The target is a MaoC family dehydratase N-terminal domain-containing protein from Bdellovibrionota: MSPPMDGLKSQIGRLSSERKVTLSGTEMRDFATCVKATVGATSHSPISSVAIPTVFTIFRQGEFELMDALGIQLKQVLHAEQEYELKAPLSPSEEIRFVTRLASVVEKKSKTANMAFMAFETDFVRVADEVTVATARSTMVYRELLG

The starting design is a 94-residue minibinder: HEPLSPEDLAEEARRELERIARPFGAPADIDVYREGDRIFVDVDVVARPRDADAVPDRFVAAVAVTFYRYGNIRFRLRIEFQDDDEDFEPVLRN

Co-folded model of the target and the binder:
């Protein structure tokens, strides 16, 4: 049986299915409250503008879909790096679509393991005006022990 | 409107992120700086592998709540793993 690492580089560019989500104002407010113990006093803060991370942290389904398609289970990988770029604020009720791609694969070999560093990139696009409002990049490391 | 200095941004970000990240392990090294119209937040966290999936959610949330008024922010969480998995070395850049 071929290990999952065989042919990973040929999968660079592979896309997840497209997904859509609508931001919940209640979830945004609840999360803002949890993050700041006294945040209930920030009535001038546009809670809608600060809930972007809440939405994007729960929308890793494309990464998981791609890893499943590649035959890689989450227990086989470590999450080594997470990057988000926030490009525009969001409001509740805005519909966001997102697609994830396998953007890069870097192989590394050591005396004890073959490793694949996979970067998954996700674009979050506001449906109403087609603006990319955020991007995410997750670096996952899959390791095959030698011997 | 007067922008926060890099030192003020870093101090504010550090306090909020340390409060949120405390349940996940040792305090993170936090670096906040501005280049042009973009704010960069780089966070290095020492975590155990099983805690790593929860840390991005809390890190991203703390940054968003702290800096919501800036619409052009890049933030990066890099996870360094503790010794019980030390034969596994994740890449902290990429």
């Amino acid at each position: 049986m071929s290990p999952p690492m065989d042919g990973l580089k040929s999968q660079i560019g592979r896309l997840s299915s497209e997904r859509k989500v609508t931001l919940s104002g209640t979830e945004m407010r609840d999360f803002a409250t949890c993050v700041k113990a006294t945040v209930g006093a920030t009535s001038h803060s546009p809670i809608s503008s600060v809930a972007i991370p809440t939405v994007f942290t729960i929308f890793r389904q494309g990464e998981f879909e791609l890893m499943d398609a590649l035959g890689i289970q989450l227990k086989q990988v470590l999450h080594a790096e997470q990057e988000y770029e926030l490009k525009a604020p969001l409001s509740p009720s805005e519909e966001i679509r997102f697609v994830t791609r396998l953007a890069s694969v870097v192989e590394k070999k050591s005396k004890t393991a073959n490793m694949a560093f996979m970067a998954f990139e996700t674009d979050f696009v506001r449906v109403a005006d087609e603006v990319t409002v955020a991007t995410a990049r997750s670096t996952m490391v899959y390791r095959e022990l030698l011997g | 409107h007067e922008p926060l200095s890099p030192e003020d941004l870093a101090e504010e970000a550090r306090r909020e992120l340390e409060r949120i990240a405390r349940p996940f392990g040792a305090p993170a090294d936090i670096d906040v700086y501005r280049e042009g119209d973009r704010i960069f937040v780089d966070v290095d966290v020492v975590a155990r592998p099983r805690d790593a999936d929860a840390v991005p959610d809390r890190f991203v949330a703390a940054v968003a709540v702290t800096f919501y008024r800036y619409g052009n922010i890049r933030f990066r969480l890099r996870i360094e793993f503790q010794d019980d998995d030390e034969d596994f070395e994740p890449v902290l850049r990429n």

All structures and binding effects here are computed; none are measured.

The binder's third strand pairs with a target strand, with Ile73, Phe75, Leu77 and Ile79 making backbone hydrogen bonds to target Leu86, Tyr84, Gln82 and Ala80, respectively. Its second helix lies against target Phe31, Val35 and Lys36, and its Phe88 loop rests on target Leu78, Val141 and Arg143. Every swap below is in the binder.

## Variant 1

Ala64 to Lys changes a second-helix residue with no lasting target contact, and Leu77 to Asp changes one paired with target Gln82. This binder is predicted to bind far more weakly than the starting design. No reliable pose emerges. Burying either charge could be costly, and aspartate suits strands poorly, but the two effects cannot be separated.

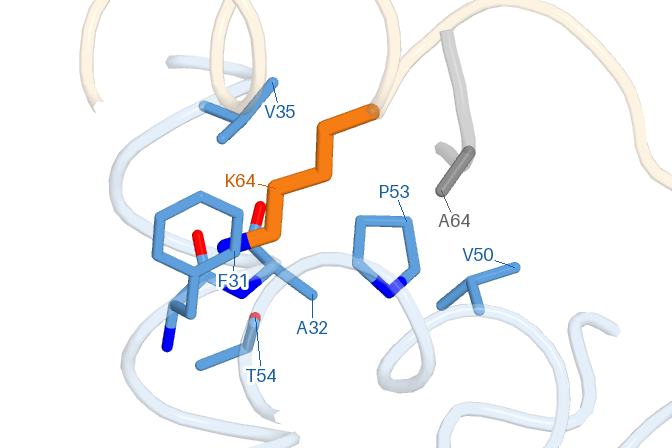
Ala64 to Lys, laid onto the earlier pose near target Phe31, Val35 and Val50, with the old side chain gray, the new one orange and target residues blue. Dashes in these pictures mark polar contacts in a single prediction; the discussion ignores those that don't recur across predictions.

## Variant 2

Ala64 to Met comes with Arg76 to Pro, which replaces a strand residue resting on target Glu81. The predicted affinity declines sharply, and the binder's placement becomes uncertain. Proline may distort the pairing strand, though methionine is not tested alone.

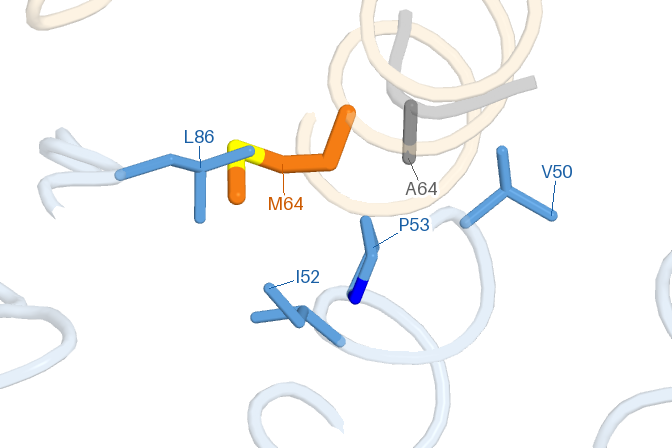
Ala64 to Met, laid onto the earlier pose near target Val50, Ile52 and Leu86.

## Variant 3

Phe75 meets target Tyr84 through both backbone bonding and packing. In the calculations, Phe75 to Lys weakens binding greatly, leaving no trustworthy pose. Lysine could make the same backbone bonds, so the likely cause is a charge replacing a ring that packs against the target.

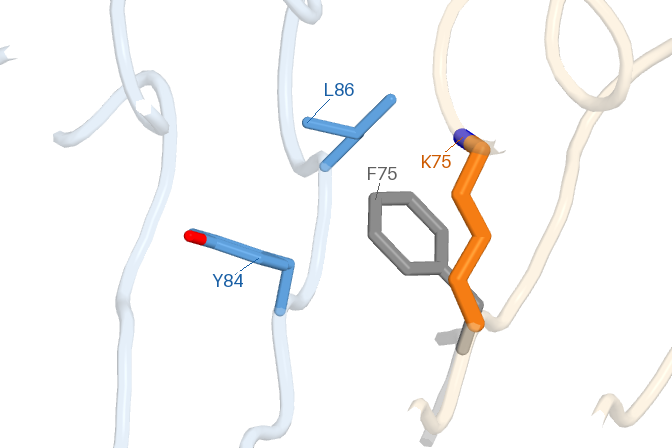
Phe75 to Lys, beside target Tyr84 and Leu86.

## Variant 4

Ala64 to Ile is combined with Arg74 to Pro, removing a salt bridge to target Glu83. The modelled grip neither tightens nor loosens appreciably. Ile64 packs against target Phe56, while Pro74 only grazes target Leu86. The strand slips out of its original register: Leu77 now pairs with target Tyr84, and Ile79 with target Gln82. Proline's ring and missing backbone NH plausibly force this rearrangement.

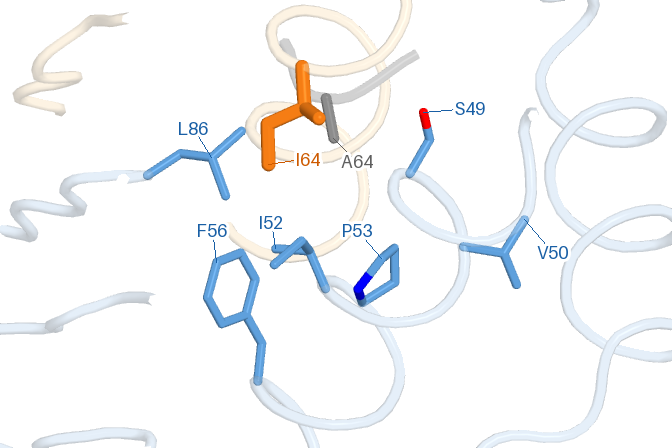
Ala64 to Ile, near target Ile52, Phe56 and Leu86.

## Variant 5

Phe75 to Asn alters the partner of target Tyr84 again, alongside Glu89 to Lys in the loop, where there is no persistent contact. The pair is predicted to impair binding severely, and no dependable pose is found. Either swap could contribute, but both replacements of Phe75 fit a need for a nonpolar side chain.

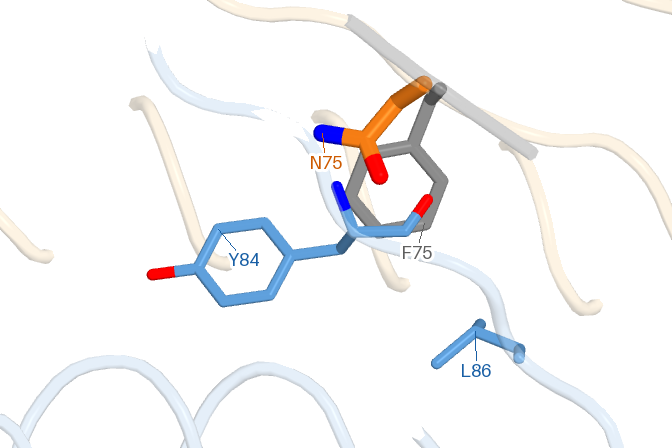
Phe75 to Asn, laid onto the earlier pose beside target Tyr84 and Leu86.

## Variant 6

Ala64 to Ile is now evaluated alone, again replacing an alanine without a steady contact. This binder is predicted to bind more strongly and becomes the best design so far. The pose shifts, bringing Glu16 against target Val39 and taking Ala61 off target Phe31. Ile64 only brushes target Thr54, so its own contacts do not explain the gain. By comparison, Pro74 appears to cancel that gain in variant 4.

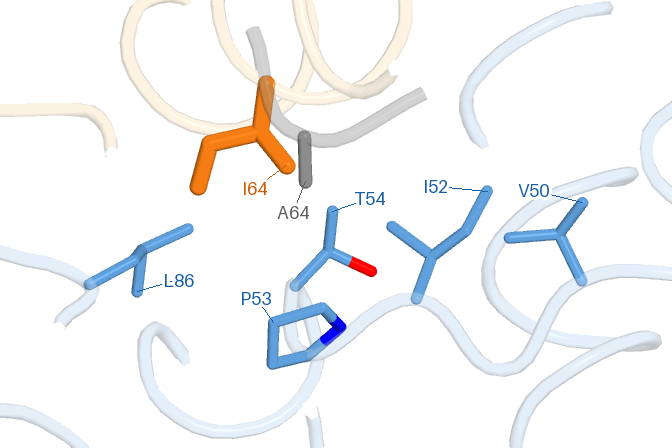
Ala64 to Ile, near target Ile52, Thr54 and Leu86.

## Variant 7

Pro56 to Ile changes a second-helix residue lying on target His79, and Asp87 to Glu changes a loop residue grazing target Arg143. The computed affinity improves, and both swaps are kept. In a shifted pose, Ile56 packs against target His79 and Gln82, while Glu87 has no regular partner. Broader packing or a steadier helix without proline may help, although neither swap is isolated.

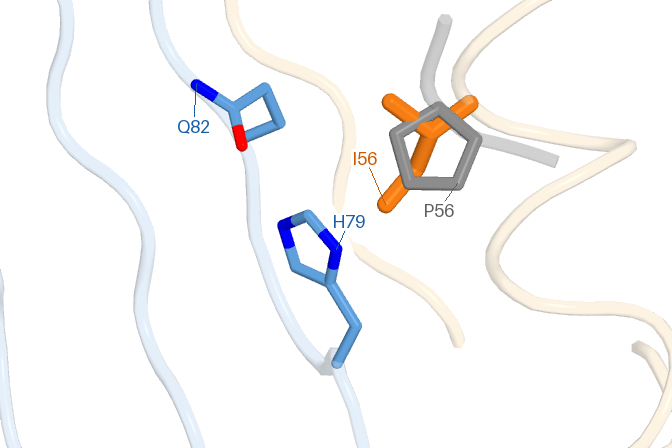
Pro56 to Ile, beside target His79 and Gln82.

## Variant 8

Asp53 to Glu lengthens a side chain hydrogen-bonded to target His79, while Ile64 to Ala removes light contacts with target Ile52, Thr57 and Leu86. Together they are predicted to leave binding about unchanged and are not kept. Glu53 retains the hydrogen bond, packs on that histidine and adds a salt bridge to target Arg60; Ala64 rests on target Thr54. Gains at position 53 may offset the loss of isoleucine, or position 64 may matter less in this pose.

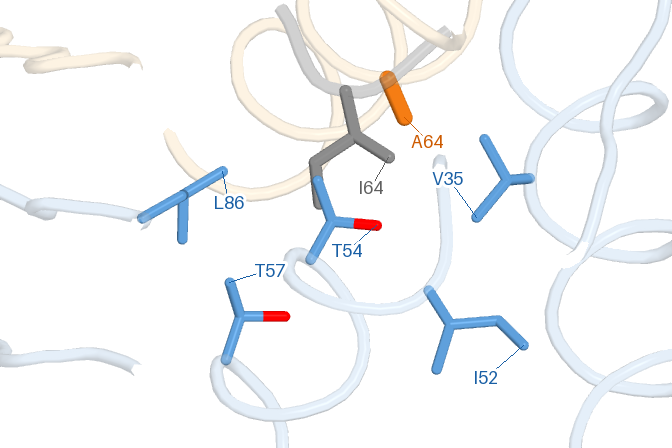
Ile64 to Ala, near target Ile52, Thr54, Thr57 and Leu86.

## Variant 9

Arg78 to Tyr replaces a strand residue lightly touching target Ala80 and Glu81, and Arg93 to Gln replaces a tail residue lying on target Pro3. The predicted grip loosens, so both arginines stay. The pose moves, with Tyr78 skimming target Ala80 and Gln93 skimming target Leu145 and Leu146. Losing positive charge near target Glu81 is one possible cause, and losing the tail contact is another.

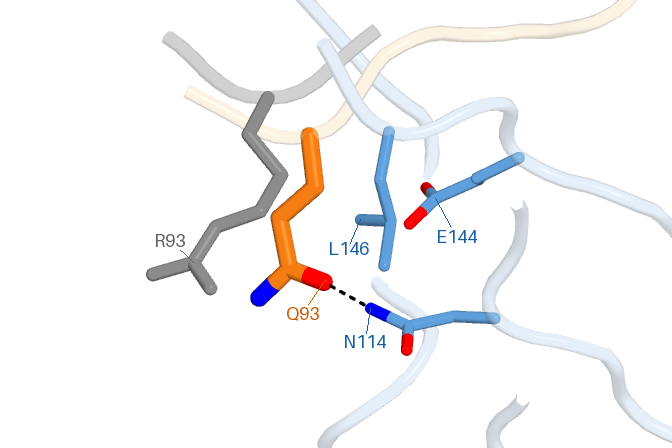
Arg93 to Gln, with the old binder laid onto the new pose near target Asn114, Glu144 and Leu146.

## Variant 10

Ile73 to Val trims the residue paired with target Leu86, and Glu86 to Trp removes the loop's salt bridge to target Arg143. The combination improves predicted binding and is carried forward. Val73 keeps the backbone pairing, while Trp86 lies across target Leu78, Met115, Val141 and Arg143. The pose also shifts, bringing Ala61 and Val65 onto target Phe31. A broad ring covering this largely nonpolar patch probably outweighs the salt bridge, though valine may share the credit.

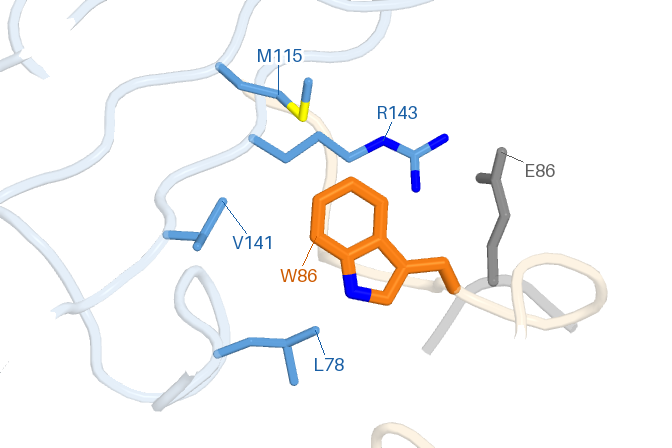
Glu86 to Trp, with the old binder laid onto the new pose near target Leu78, Met115, Val141 and Arg143.

## Variant 11

Ala61 to Gly removes a methyl group resting on target Phe31. This binder is expected to bind about as strongly as the best design so far, which stays in place. Gly61 has only faint contact with target Phe31 and Val35. New contacts from Arg58 to target Thr38 and from Arg74 to target Glu85 may compensate.

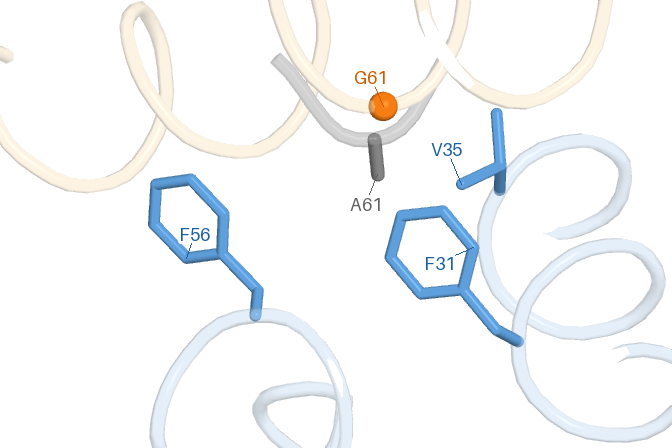
Ala61 to Gly, near target Phe31, Val35 and Phe56.

## Variant 12

Phe88 to Met replaces a loop ring lying on target Gln76, Val77, Leu78 and Arg143. The predicted affinity declines, and phenylalanine is retained. Methionine keeps those neighbors and adds target Tyr142, but the pose shifts and the second helix loses packing on target Phe31 and Phe56. The rigid ring may hold the whole binder in a better position than a flexible chain does.

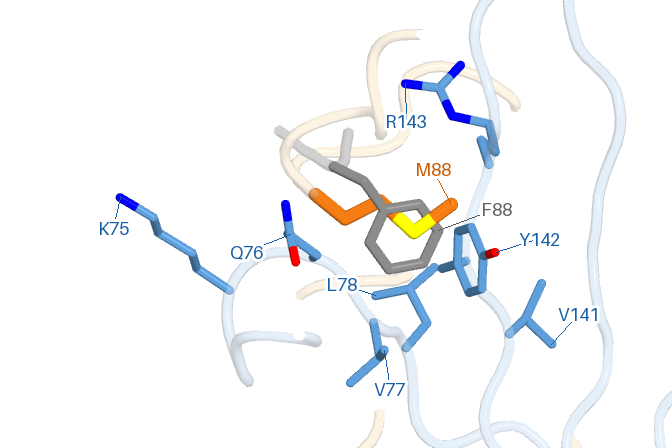
Phe88 to Met, near target Gln76, Val77, Leu78, Tyr142 and Arg143.

## Variant 13

Val60 to Leu enlarges a helix residue on target Gln82 and Tyr84, while Val65 to Ser changes one on target Phe31, Ala32 and Val35. The pair is predicted to weaken binding and is dropped. Leu60 packs on target Phe56 and Tyr84, and Ser65 keeps only target Ala32. Despite new salt bridges elsewhere, a small polar residue probably covers this nonpolar surface too poorly; leucine may also contribute.

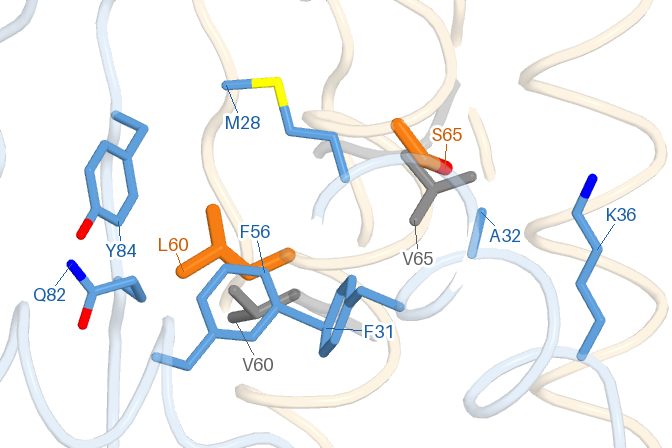
Val65 to Ser and Val60 to Leu, near target Phe31, Ala32, Phe56 and Tyr84.

## Variant 14

Glu16 to Asp shortens a first-helix residue just touching target Val39, and Val91 to Ala trims a tail residue on target Ser2 and Tyr142. The modelled grip tightens, making this the best design so far. Asp16 forms a salt bridge with target Lys36 and packs on target Val39, while Ala91 has no lasting contact. The shorter acid may place its charge better, but the swaps are only tested together.

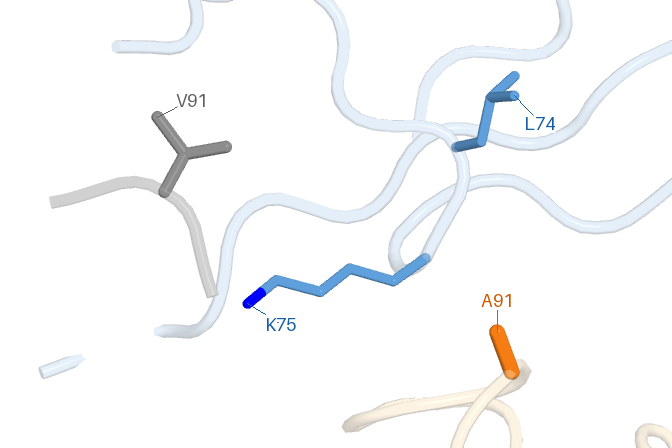
Val91 to Ala, with the old binder laid onto the new pose near target Leu74 and Lys75.

## Variant 15

Leu92 to Ile changes a tail residue with no steady partner. It barely moves predicted binding and is not adopted. Isoleucine finds no regular contact either, consistent with a position outside the interface.

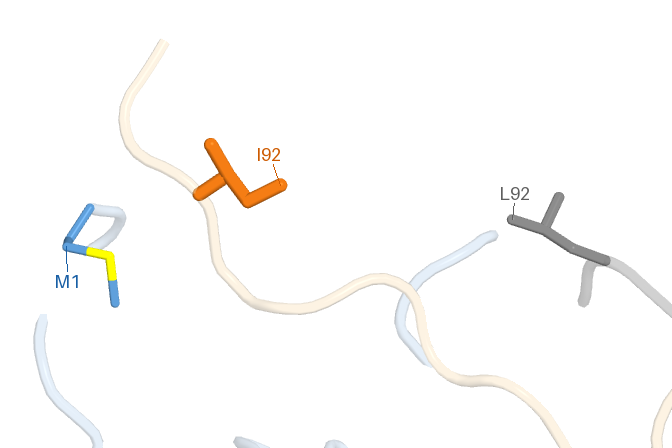
Leu92 to Ile, with the old binder laid onto the new pose near target Met1.

## Variant 16

Leu92 to Ile returns with Arg74 to Lys, which replaces a residue salt-bridged to target Glu83 and Glu85. This binder is predicted to bind about as strongly as the best design so far, and neither swap is kept. Ile92 remains without a steady partner, and Lys74 only grazes target Glu83, Tyr84 and Glu85. The bridges may add little, perhaps because water competes for these charges.

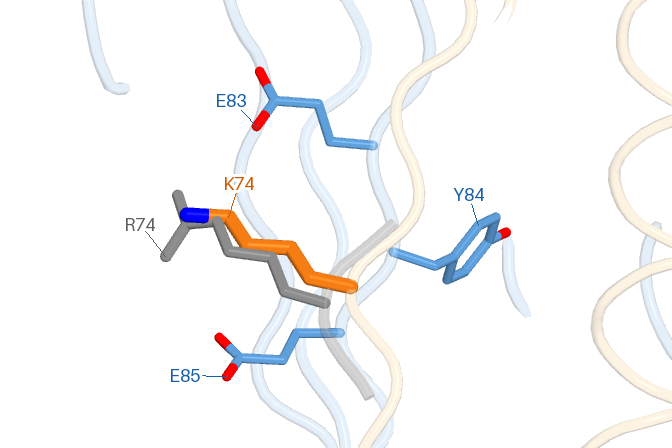
Arg74 to Lys, beside target Glu83, Tyr84 and Glu85.

## Variant 17

Asp84 to Tyr changes a loop residue without a persistent contact. The computed affinity holds roughly steady, so aspartate stays. The tyrosine finds no lasting partner, and Trp86 loses its packing on target Leu78. An added ring seems to offer little without a surface to cover.

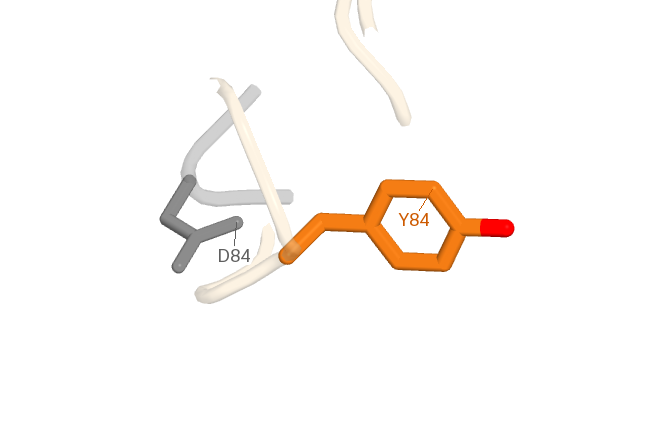
Asp84 to Tyr, with no target residue close enough to be drawn.

## The resulting design

The best design overall is variant 14: HEPLSPEDLAEEARRDLERIARPFGAPADIDVYREGDRIFVDVDVVARPRDADAVIDRFVAAVIVTFYRYGNVRFRLRIEFQDDDWEFEPALRN

It carries Glu16 to Asp, Pro56 to Ile, Ala64 to Ile, Ile73 to Val, Glu86 to Trp, Asp87 to Glu and Val91 to Ala. It is predicted to bind far more strongly than the starting design, with a confidently modelled interface.

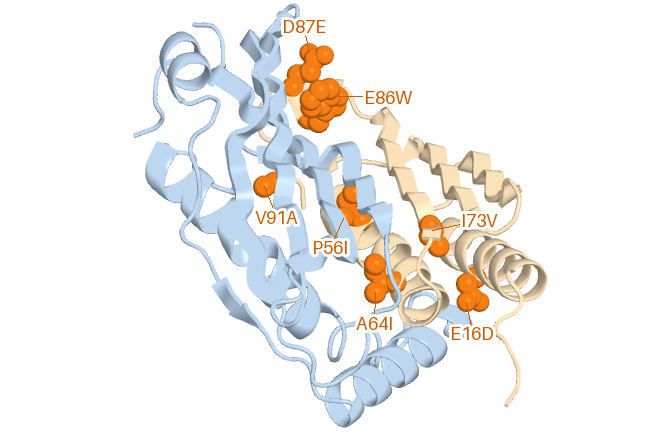
The whole final complex, with the target pale blue, the binder pale orange and side chains that differ from the start as orange spheres.

## What this target wants

The predictions favor an intact binder strand, from positions 73 to 79, paired with target Ala80 to Leu86. Phe75 against target Tyr84 is the clearest side-chain preference. Polar replacements there and prolines within the strand are best avoided, as is the combination of Lys64 and Asp77. Arginines at 74 and 78 complement the target strand's glutamates, although lysine is tolerated at 74.

On the second helix, the predictions favor nonpolar side chains: Ile56 against target His79 and Gln82, Val60 against target Tyr84, Ile64 against target Leu86, and Val65 against target Phe31, Ala32 and Val35. Of these, only isoleucine at 64 is tested alone. Position 61 accepts alanine or glycine.

At the flanks, they favor aromatic rings at 86 and 88, around target Leu78, Val141, Arg143 and Leu145, and an aspartate at 16 facing target Lys36. The evidence for Trp86 and Asp16 comes from paired swaps. The changes tried at binder positions 84 and 92, which lack steady target contacts, offer no predicted gain.